The target was a CheW-like domain-containing protein from Verrucomicrobiota: MKHRQFITFFIGDDLFGVDILLVREINRNFEVTPVDRAPSFVHGLLNLRGQIVTVINLALRLGLESKSPSSKTCSIIFKTNKDLSALQIEDFSQETSPDLVGLLVDKVGDVLIFDEEDIDHMPILSERIGSKFVNGVIKLNDRLLVTLNVSALFEFN

The starting design was an 86-residue minibinder: LPFDNDLDIDIGKSSVVIVKYGGKTFSAYVKRLSKNLVMIKIVEDETGEELTILIYYFNNNDEDSKRKTKEQIIKDVKEVIEEYVQ

Folding the sequences together gives this model.
């Protein structure tokens, strides 16, 4: 029996999540340095207390509508692949990125706990969201929680 | 010392560490998410403004891991608060 914990967050009314073990920090600072000639979904470079984090706009990465920032807008900052390896987490093979990266989201949600069996790893492809970005779907009482493939989100060039 | 016992609270329980800096009061809410995982939410008390959420993984069976994690938490919380006040 394995329990999974997800930090959840919103794009509009759509609920997404990632394994909380992948997350380093959730930060509300919007000030970024623009990156010339980057893909349109690259929000910019965040200076996180002396470390440079590449932040992407999750809505745009998923092909969804992007809202103007509000007081609830935040960045989900991930541990690097090196950070995760150094933690030596038992039975853990998920990856993020070799670099410090983050997702700009509309609003952070709750941390939710699920049994591994509750995760549908073969979800029906959404016309709005590419299947390569989705690890699975979890049915909640009033909506679906779409779990994201973090490493796929940051594979671009 | 702040956060000394906060990695030892029961799973699912919370504690709070109060930090006063720059004429302001902050609450660092610590929640034990699992045996090896804590989440810290930093709030400016007067306004209720949420500054940052920090997430720490540590080996609960390794006292050096716990000690290093406490030191990192103290450092990070102070830096977040100092940056906010500036």
């Amino acid at each position: 029996m394995k329990h999974r914990q997800f930090i959840t967050f919103f794009i509009g009314d759509d609920l997404f999540g990632v394994d909380i073990l992948l997350v380093r920090e959730i930060n509300r600072n919007f000030e970024v340095t623009p990156v010339d000639r980057a893909p349109s979904f690259v929000h910019g470079l965040l200076n996180l207390r002396g470390q440079i984090v590449t932040v992407i706009n999750l809505a745009l990465r998923l092909g969804l509508e992007s809202k103007s920032p509000s007081s609830k807008t935040c960045s989900i900052i991930f541990k690097t692949n090196k950070d995760l390896s150094a933690l030596q987490i038992e039975d853990f093979s998920q990856e993020t990125s070799p670099d410090l990266v983050g997702l700009l989201v509309d609003k952070v949600g709750d941390v939710l706990i699920f049994d591994e069996e509750d995760i549908d790893h073969m979800p029906i492809l959404s016309e709005r969201i590419g299947s390569k970005f989705v690890n699975g779907v979890i049915k909640l009482n009033d909506r679906l929680l779409v779990t994201l493939n973090v490493s796929a989100l940051f594979e671009f060039n | 010392l702040p956060f000394d016992n906060d990695l030892d609270i029961d799973i699912g329980k919370s504690s709070v560490v109060i930090v006063k800096y720059g004429g302001k009061t902050f609450s660092a809410y610590v929640k034990r998410l699992s045996k090896n995982l804590v989440m810290i939410k930093i709030v400016e008390d007067e306004t209720g403004e949420e500054l940052t959420i920090l997430i720490y993984y540590f080996n609960n069976n390794d006292e050096d891991s716990k000690r290093k994690t406490k030191e990192q938490i103290i450092k990070d919380v102070k830096e977040v608060i100092e940056e906010y006040v500036q």

The site centred on a target strand, where Arg24 and Ile26 made backbone hydrogen bonds with Ile55 and Ile53 of the binder's fourth strand. Nearby, the target offered a hydrophobic patch of Ile20, Leu21, Val23, Leu87 and Ile89, along with the charged side chains of Glu25, Arg28 and Arg49. All structures and binding changes described here were computed, not measured. Each trial mutated the baseline, meaning the best design up to that point.

Following Glu50Asp+Leu54Ile, the first trial, the complex was predicted to be about as stable as before. Both mutations lay in the binder's fourth strand. The shorter Asp50 still formed a salt bridge with target Arg28, and Ile54 rested against target Glu25 as the leucine had. With no clear gain, the starting design remained the baseline.

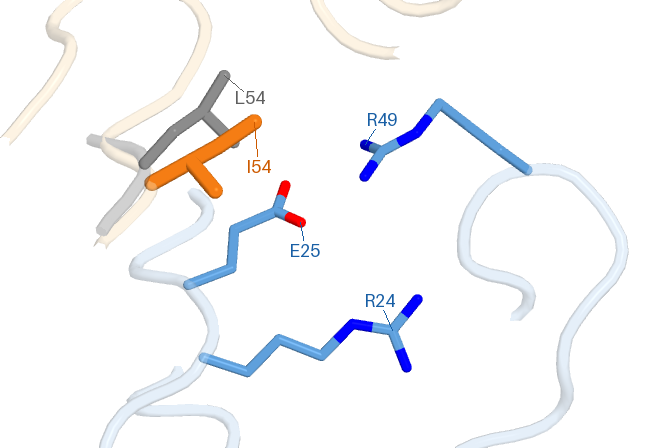
Leu54Ile beside target Arg24, Glu25 and Arg49, with the old side chain gray, the new one orange and target residues blue. Only one of the repeated predictions is pictured each time, with dashes for its possible hydrogen bonds; a bond that most other predictions lack is treated as absent in the text.

Against the target, the Glu50Gln+Tyr57Pro form performed far worse than the baseline in the predictions. Neutral Gln50 gave up the salt bridge to target Arg28. Binder Tyr57 had covered target Leu21, Leu87 and Ile89, whereas proline kept the leucines but met Lys79 instead of Ile89. Binder Ile53 also lost its packing against target Ile26. The missing charge and proline's poor fit to a strand could both have contributed.

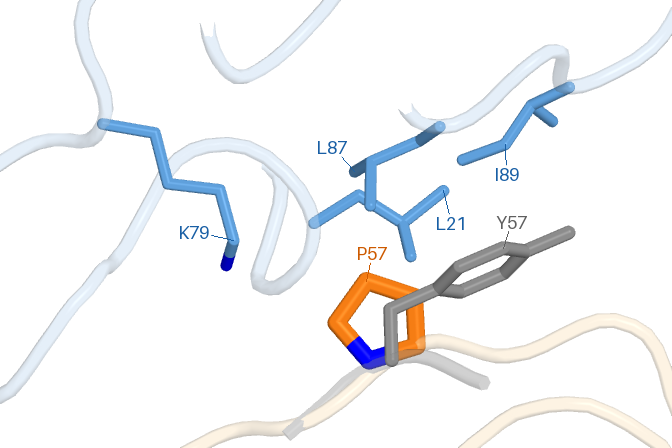
Tyr57Pro with target Leu21, Lys79, Leu87 and Ile89.

Predicted affinity after Leu37Ala+Ile53Thr stood below that of the baseline. In the binder's third strand, Ala37 no longer reached target Leu21. Thr53 preserved the backbone hydrogen bond to target Ile26 but not the packing against it. Losing hydrophobic contact was the likely cost, though the two positions could not be separated.

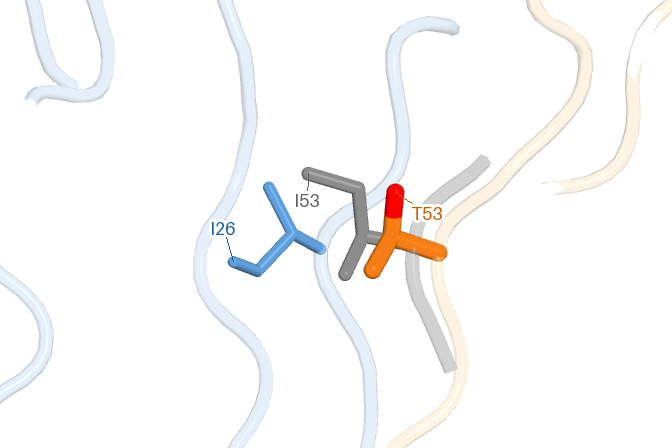
Ile53Thr next to target Ile26.

The Asp6Glu+Leu54Phe variant, modelled in complex with the target, was seemingly a stronger binder. Binder position 6, in a loop, made no lasting contact with either side chain. At position 54, leucine had lain against target Glu25 alone, while phenylalanine also reached target Arg49, plausibly because a flat ring sits well against arginine. Both mutations were carried forward.

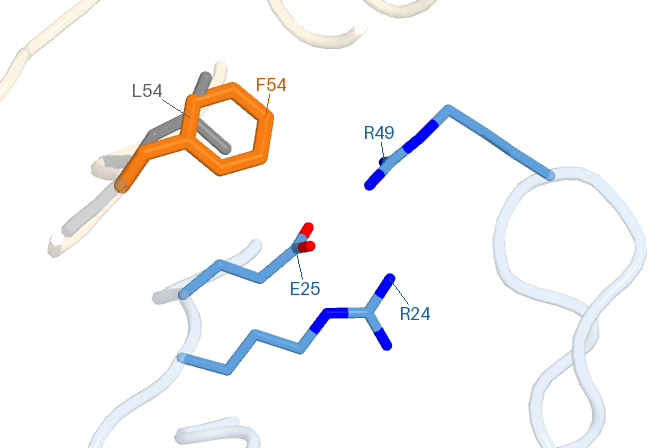
Leu54Phe with target Arg24, Glu25 and Arg49.

Following Leu33Ala, the modelled complex was less stable. Leu33, in the binder's second strand, had hydrogen-bonded through its backbone to target Gln5, which alanine only grazed. Binder Leu37 also shifted from target Leu21 to Ile20. Since alanine has the same backbone atoms, the leucine side chain probably helped hold this region in position.

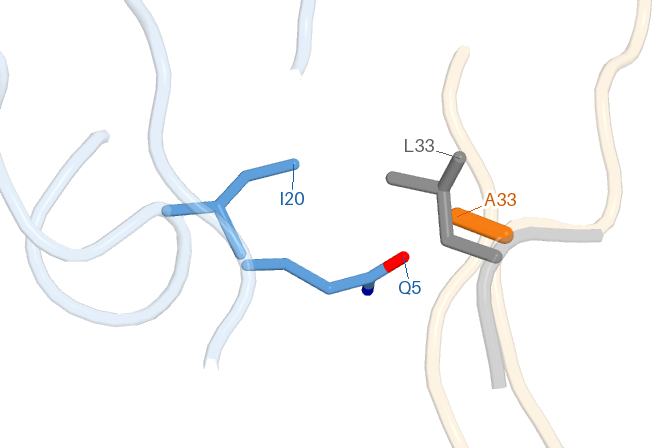
Leu33Ala near target Gln5 and Ile20.

The Phe54Leu form was predicted to perform worse against the target than the baseline. Restoring leucine kept the contact with target Glu25 but removed the one with Arg49. Because binder Glu6 stayed in place, this reversal isolated position 54 and supported the phenylalanine as the source of the earlier gain.

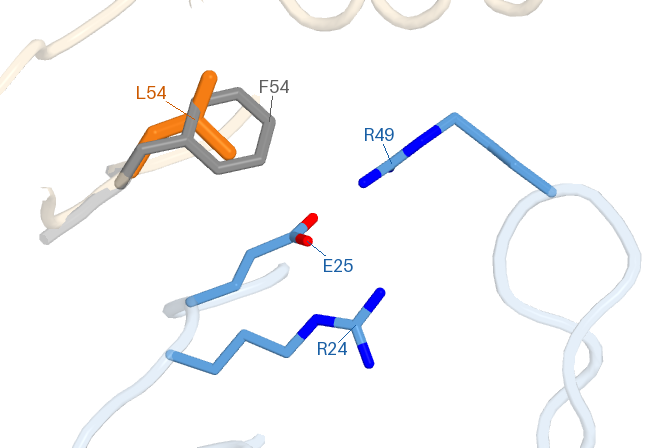
Phe54Leu with target Arg24, Glu25 and Arg49.

Computed affinity after Leu51Trp stood far below that of the baseline. Leu51, in the binder's fourth strand, had only brushed target Ile26, Asn27 and Arg28. The variant could not be placed reliably on the target, so there were no new contacts to interpret. Tryptophan may simply have been too bulky so close to the paired strands.

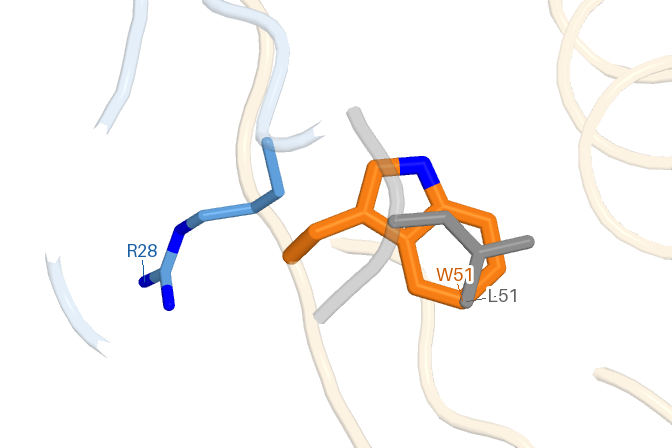
Leu51Trp near target Arg28, with the variant laid onto the earlier design's pose.

Modelled with the target, the Thr52Val variant appeared to bind more strongly, and it became the baseline. Both side chains lay against target Glu25, so the contacts alone did not explain the gain. Valine replaces threonine's hydroxyl with a methyl while keeping the branched shape that suits a strand, which may have made it easier to bury.

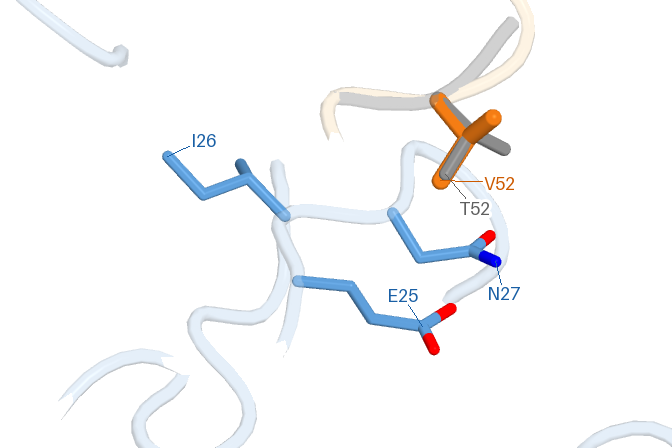
Thr52Val with target Glu25, Ile26 and Asn27.

Following Ile55Thr, the complex was computed to be less stable. Binder Ile55 had nestled against target Ile20 and Val23. Threonine kept the Ile20 contact and the backbone bond to target Arg24, but traded packing on Val23 for a hydrogen bond to its backbone. Neither that bond nor a salt bridge from binder Glu79 to target Arg49 seemed to repay putting a hydroxyl in a hydrophobic patch.

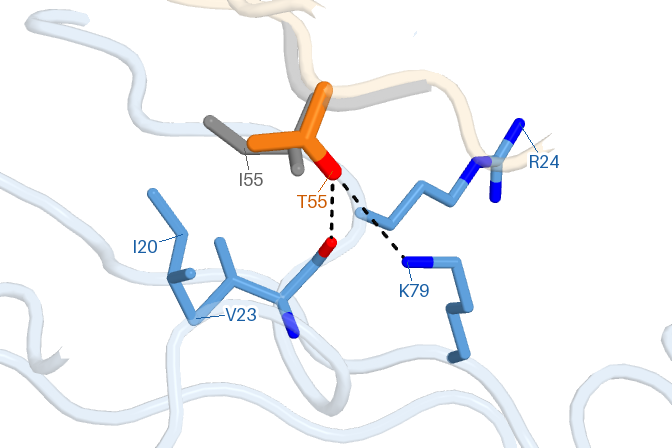
Ile55Thr among target Ile20, Val23, Arg24 and Lys79.

Against the target, the Ile11Leu+Ser14Asp+Asn61Asp form performed better than the baseline in the predictions, and all three mutations were kept. They sat in binder loops with no persistent target contact before or after, leaving the gain unexplained by the interface. Added negative charge or altered loop conformations might have mattered, but no single mutation could be credited.

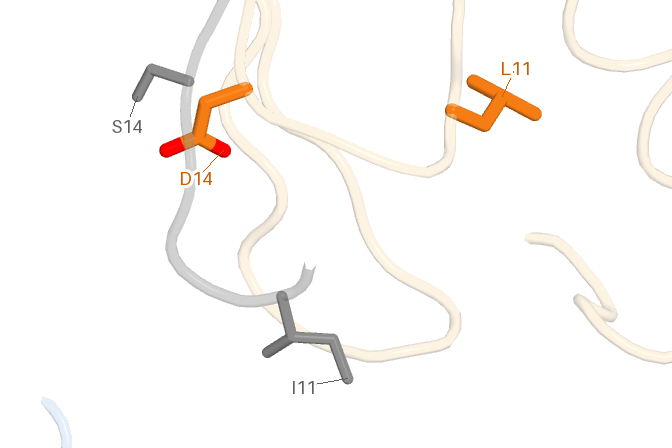
Ile11Leu and Ser14Asp, with the old binder laid onto the new pose and no target residue close enough to draw.

Predicted affinity after Val52Phe fell far below that of the baseline. Where valine had met target Glu25, the ring lay against Asn27. Binder Glu50 exchanged its salt bridge with target Arg28 for a backbone hydrogen bond, and binder Phe54 lost target Arg49. A large side chain here apparently disturbed its neighbours along the strand.

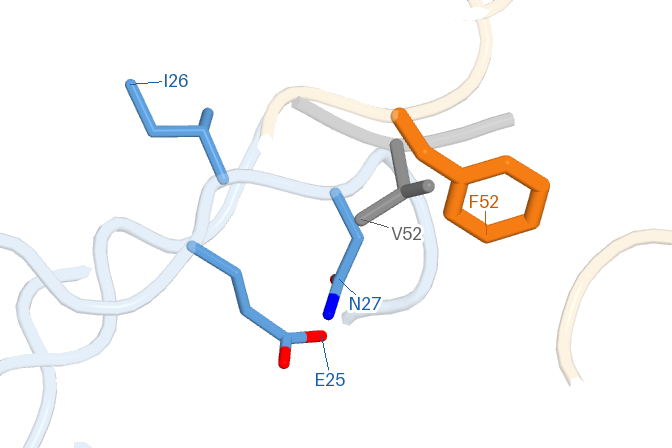
Val52Phe with target Glu25, Ile26 and Asn27.

The Leu33Phe+Leu37Asp+Tyr57Arg variant seemed a far weaker binder when modelled. Phe33 kept the backbone bond to target Gln5 and added packing against Gln5 and Ile20. Asp37, however, hardly reached target Leu21, and Arg57 lay on target Leu21, Leu87 and Ile89 as the tyrosine had. Bringing charges to this hydrophobic surface was the likeliest problem, although the mutations were not tested separately.

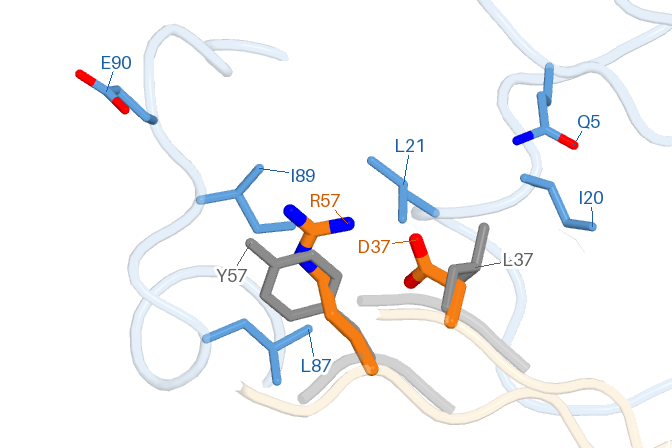
Tyr57Arg and Leu37Asp with target Gln5, Ile20, Leu21, Leu87, Ile89 and Glu90.

Following Phe54Tyr, the predicted complex was less stable. Tyrosine stayed against target Glu25 but lost Arg49, and binder Ile53 no longer packed against target Ile26. An aromatic ring was therefore not sufficient. The extra hydroxyl perhaps needed room or solvation that the phenylalanine's position did not allow.

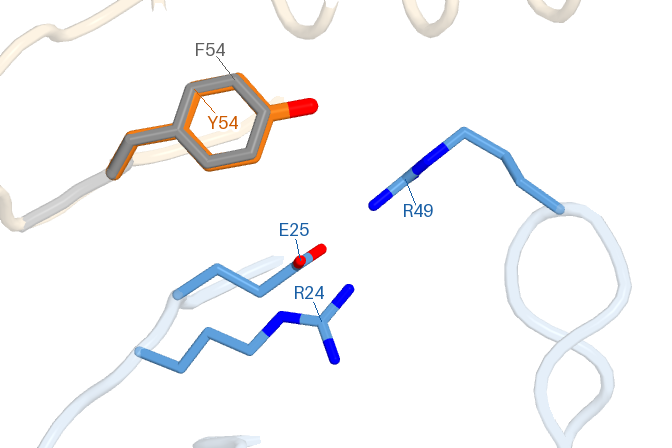
Phe54Tyr with target Arg24, Glu25 and Arg49.

The Leu51Lys+Phe54Lys form was computed to perform far worse than the baseline. Lys51, like the leucine, only skimmed the target. Lys54 formed a salt bridge with target Glu25, but put its positive charge close to target Arg49, where the ring had packed. Repulsion and lost packing may have outweighed both that bridge and a new one from binder Glu83 to target Arg49, and Lys51 could have added a cost of its own.

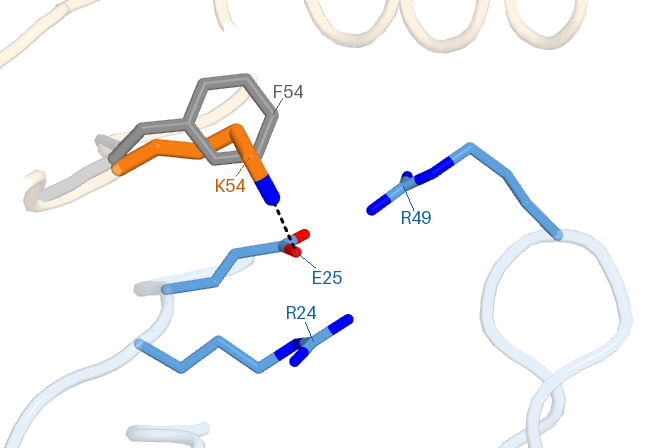
Phe54Lys with target Arg24, Glu25 and Arg49.

Expected affinity after Leu37Ile+Val52Trp+Ile53Arg stood far below that of the baseline. Ile37 still touched target Leu21. Arg53 retained the contacts with target Ile26, reached Val108 and hydrogen-bonded to the backbone of Gly109. Trp52 met target Asn27 instead of Glu25, binder Phe54 lost target Arg49, and the salt bridge to target Arg28 passed from binder Glu50 to binder Glu49. The resemblance to Val52Phe suggested that bulk at position 52 was again part of the trouble.

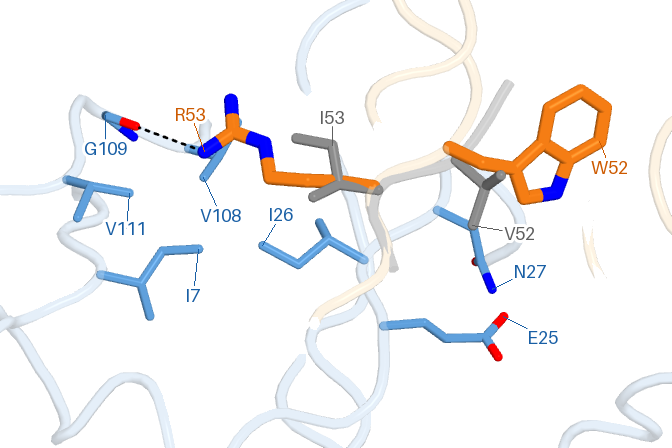
Ile53Arg and Val52Trp with target Ile7, Glu25, Ile26, Asn27, Val108, Gly109 and Val111.

The Leu33Trp+Tyr57His+Glu83Met variant, modelled in the complex, was seemingly a much weaker binder. Trp33 lay against target Val111 and lost the backbone bond to Gln5, while binder Leu37 slid from target Leu21 to Ile20, as it had with Leu33Ala. His57 kept target Leu21 and Leu87 and hydrogen-bonded to Lys79, but let go of Ile89. In the binder's helix, Met83 packed against target Arg49, which the glutamate had scarcely reached. Poorer coverage of the hydrophobic patch was a plausible cause, though not one traceable to a single mutation.

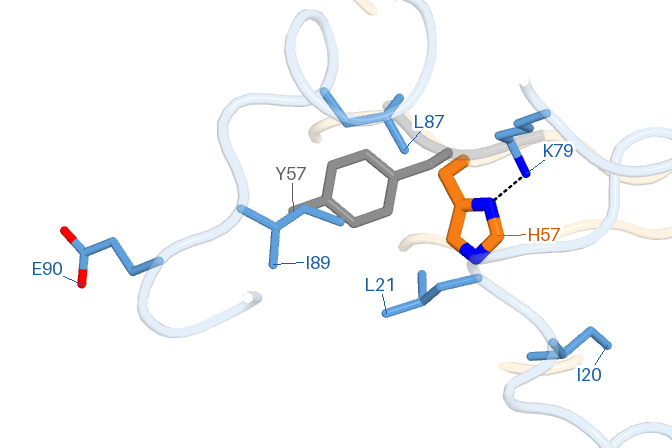
Tyr57His with target Ile20, Leu21, Lys79, Leu87, Ile89 and Glu90.

The best design carried Asp6Glu+Ile11Leu+Ser14Asp+Thr52Val+Leu54Phe+Asn61Asp. It was predicted to bind far better than the starting design, with a confidently modelled interface.

Its sequence was: LPFDNELDIDLGKDSVVIVKYGGKTFSAYVKRLSKNLVMIKIVEDETGEELVIFIYYFNNDDEDSKRKTKEQIIKDVKEVIEEYVQ

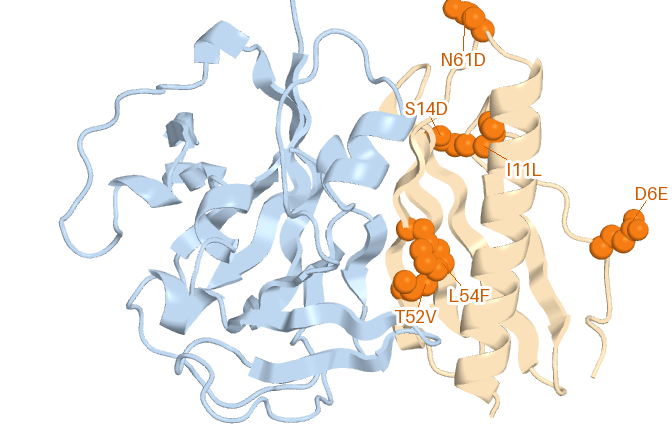
The whole final complex, with the target pale blue, the binder pale orange and side chains that differ from the start as orange spheres.

Taken together, the predictions favored a binder strand paired with target Arg24 and Ile26, carrying hydrophobic Ile53 and Ile55. On that strand they preferred a compact valine at 52, and a phenylalanine at 54 spanning target Glu25 and Arg49. An acidic residue at binder position 50 suited target Arg28, with aspartate apparently tolerated. Binder Leu37 and Tyr57 covered the hydrophobic patch around target Leu21, while binder Leu33 maintained the backbone bond to target Gln5. The loop mutations at binder positions 11, 14 and 61 helped as a group, for unclear reasons.

The predictions disfavored large aromatics at binder positions 51 and 52, alanine at 33, threonine at 55, and leucine or tyrosine in place of Phe54. Less certainly, because these came in combinations, they argued against proline in the pairing strand, charges on the hydrophobic patch and a positive charge beside target Arg49. New polar contacts did not rescue variants that had given up well-fitted nonpolar packing.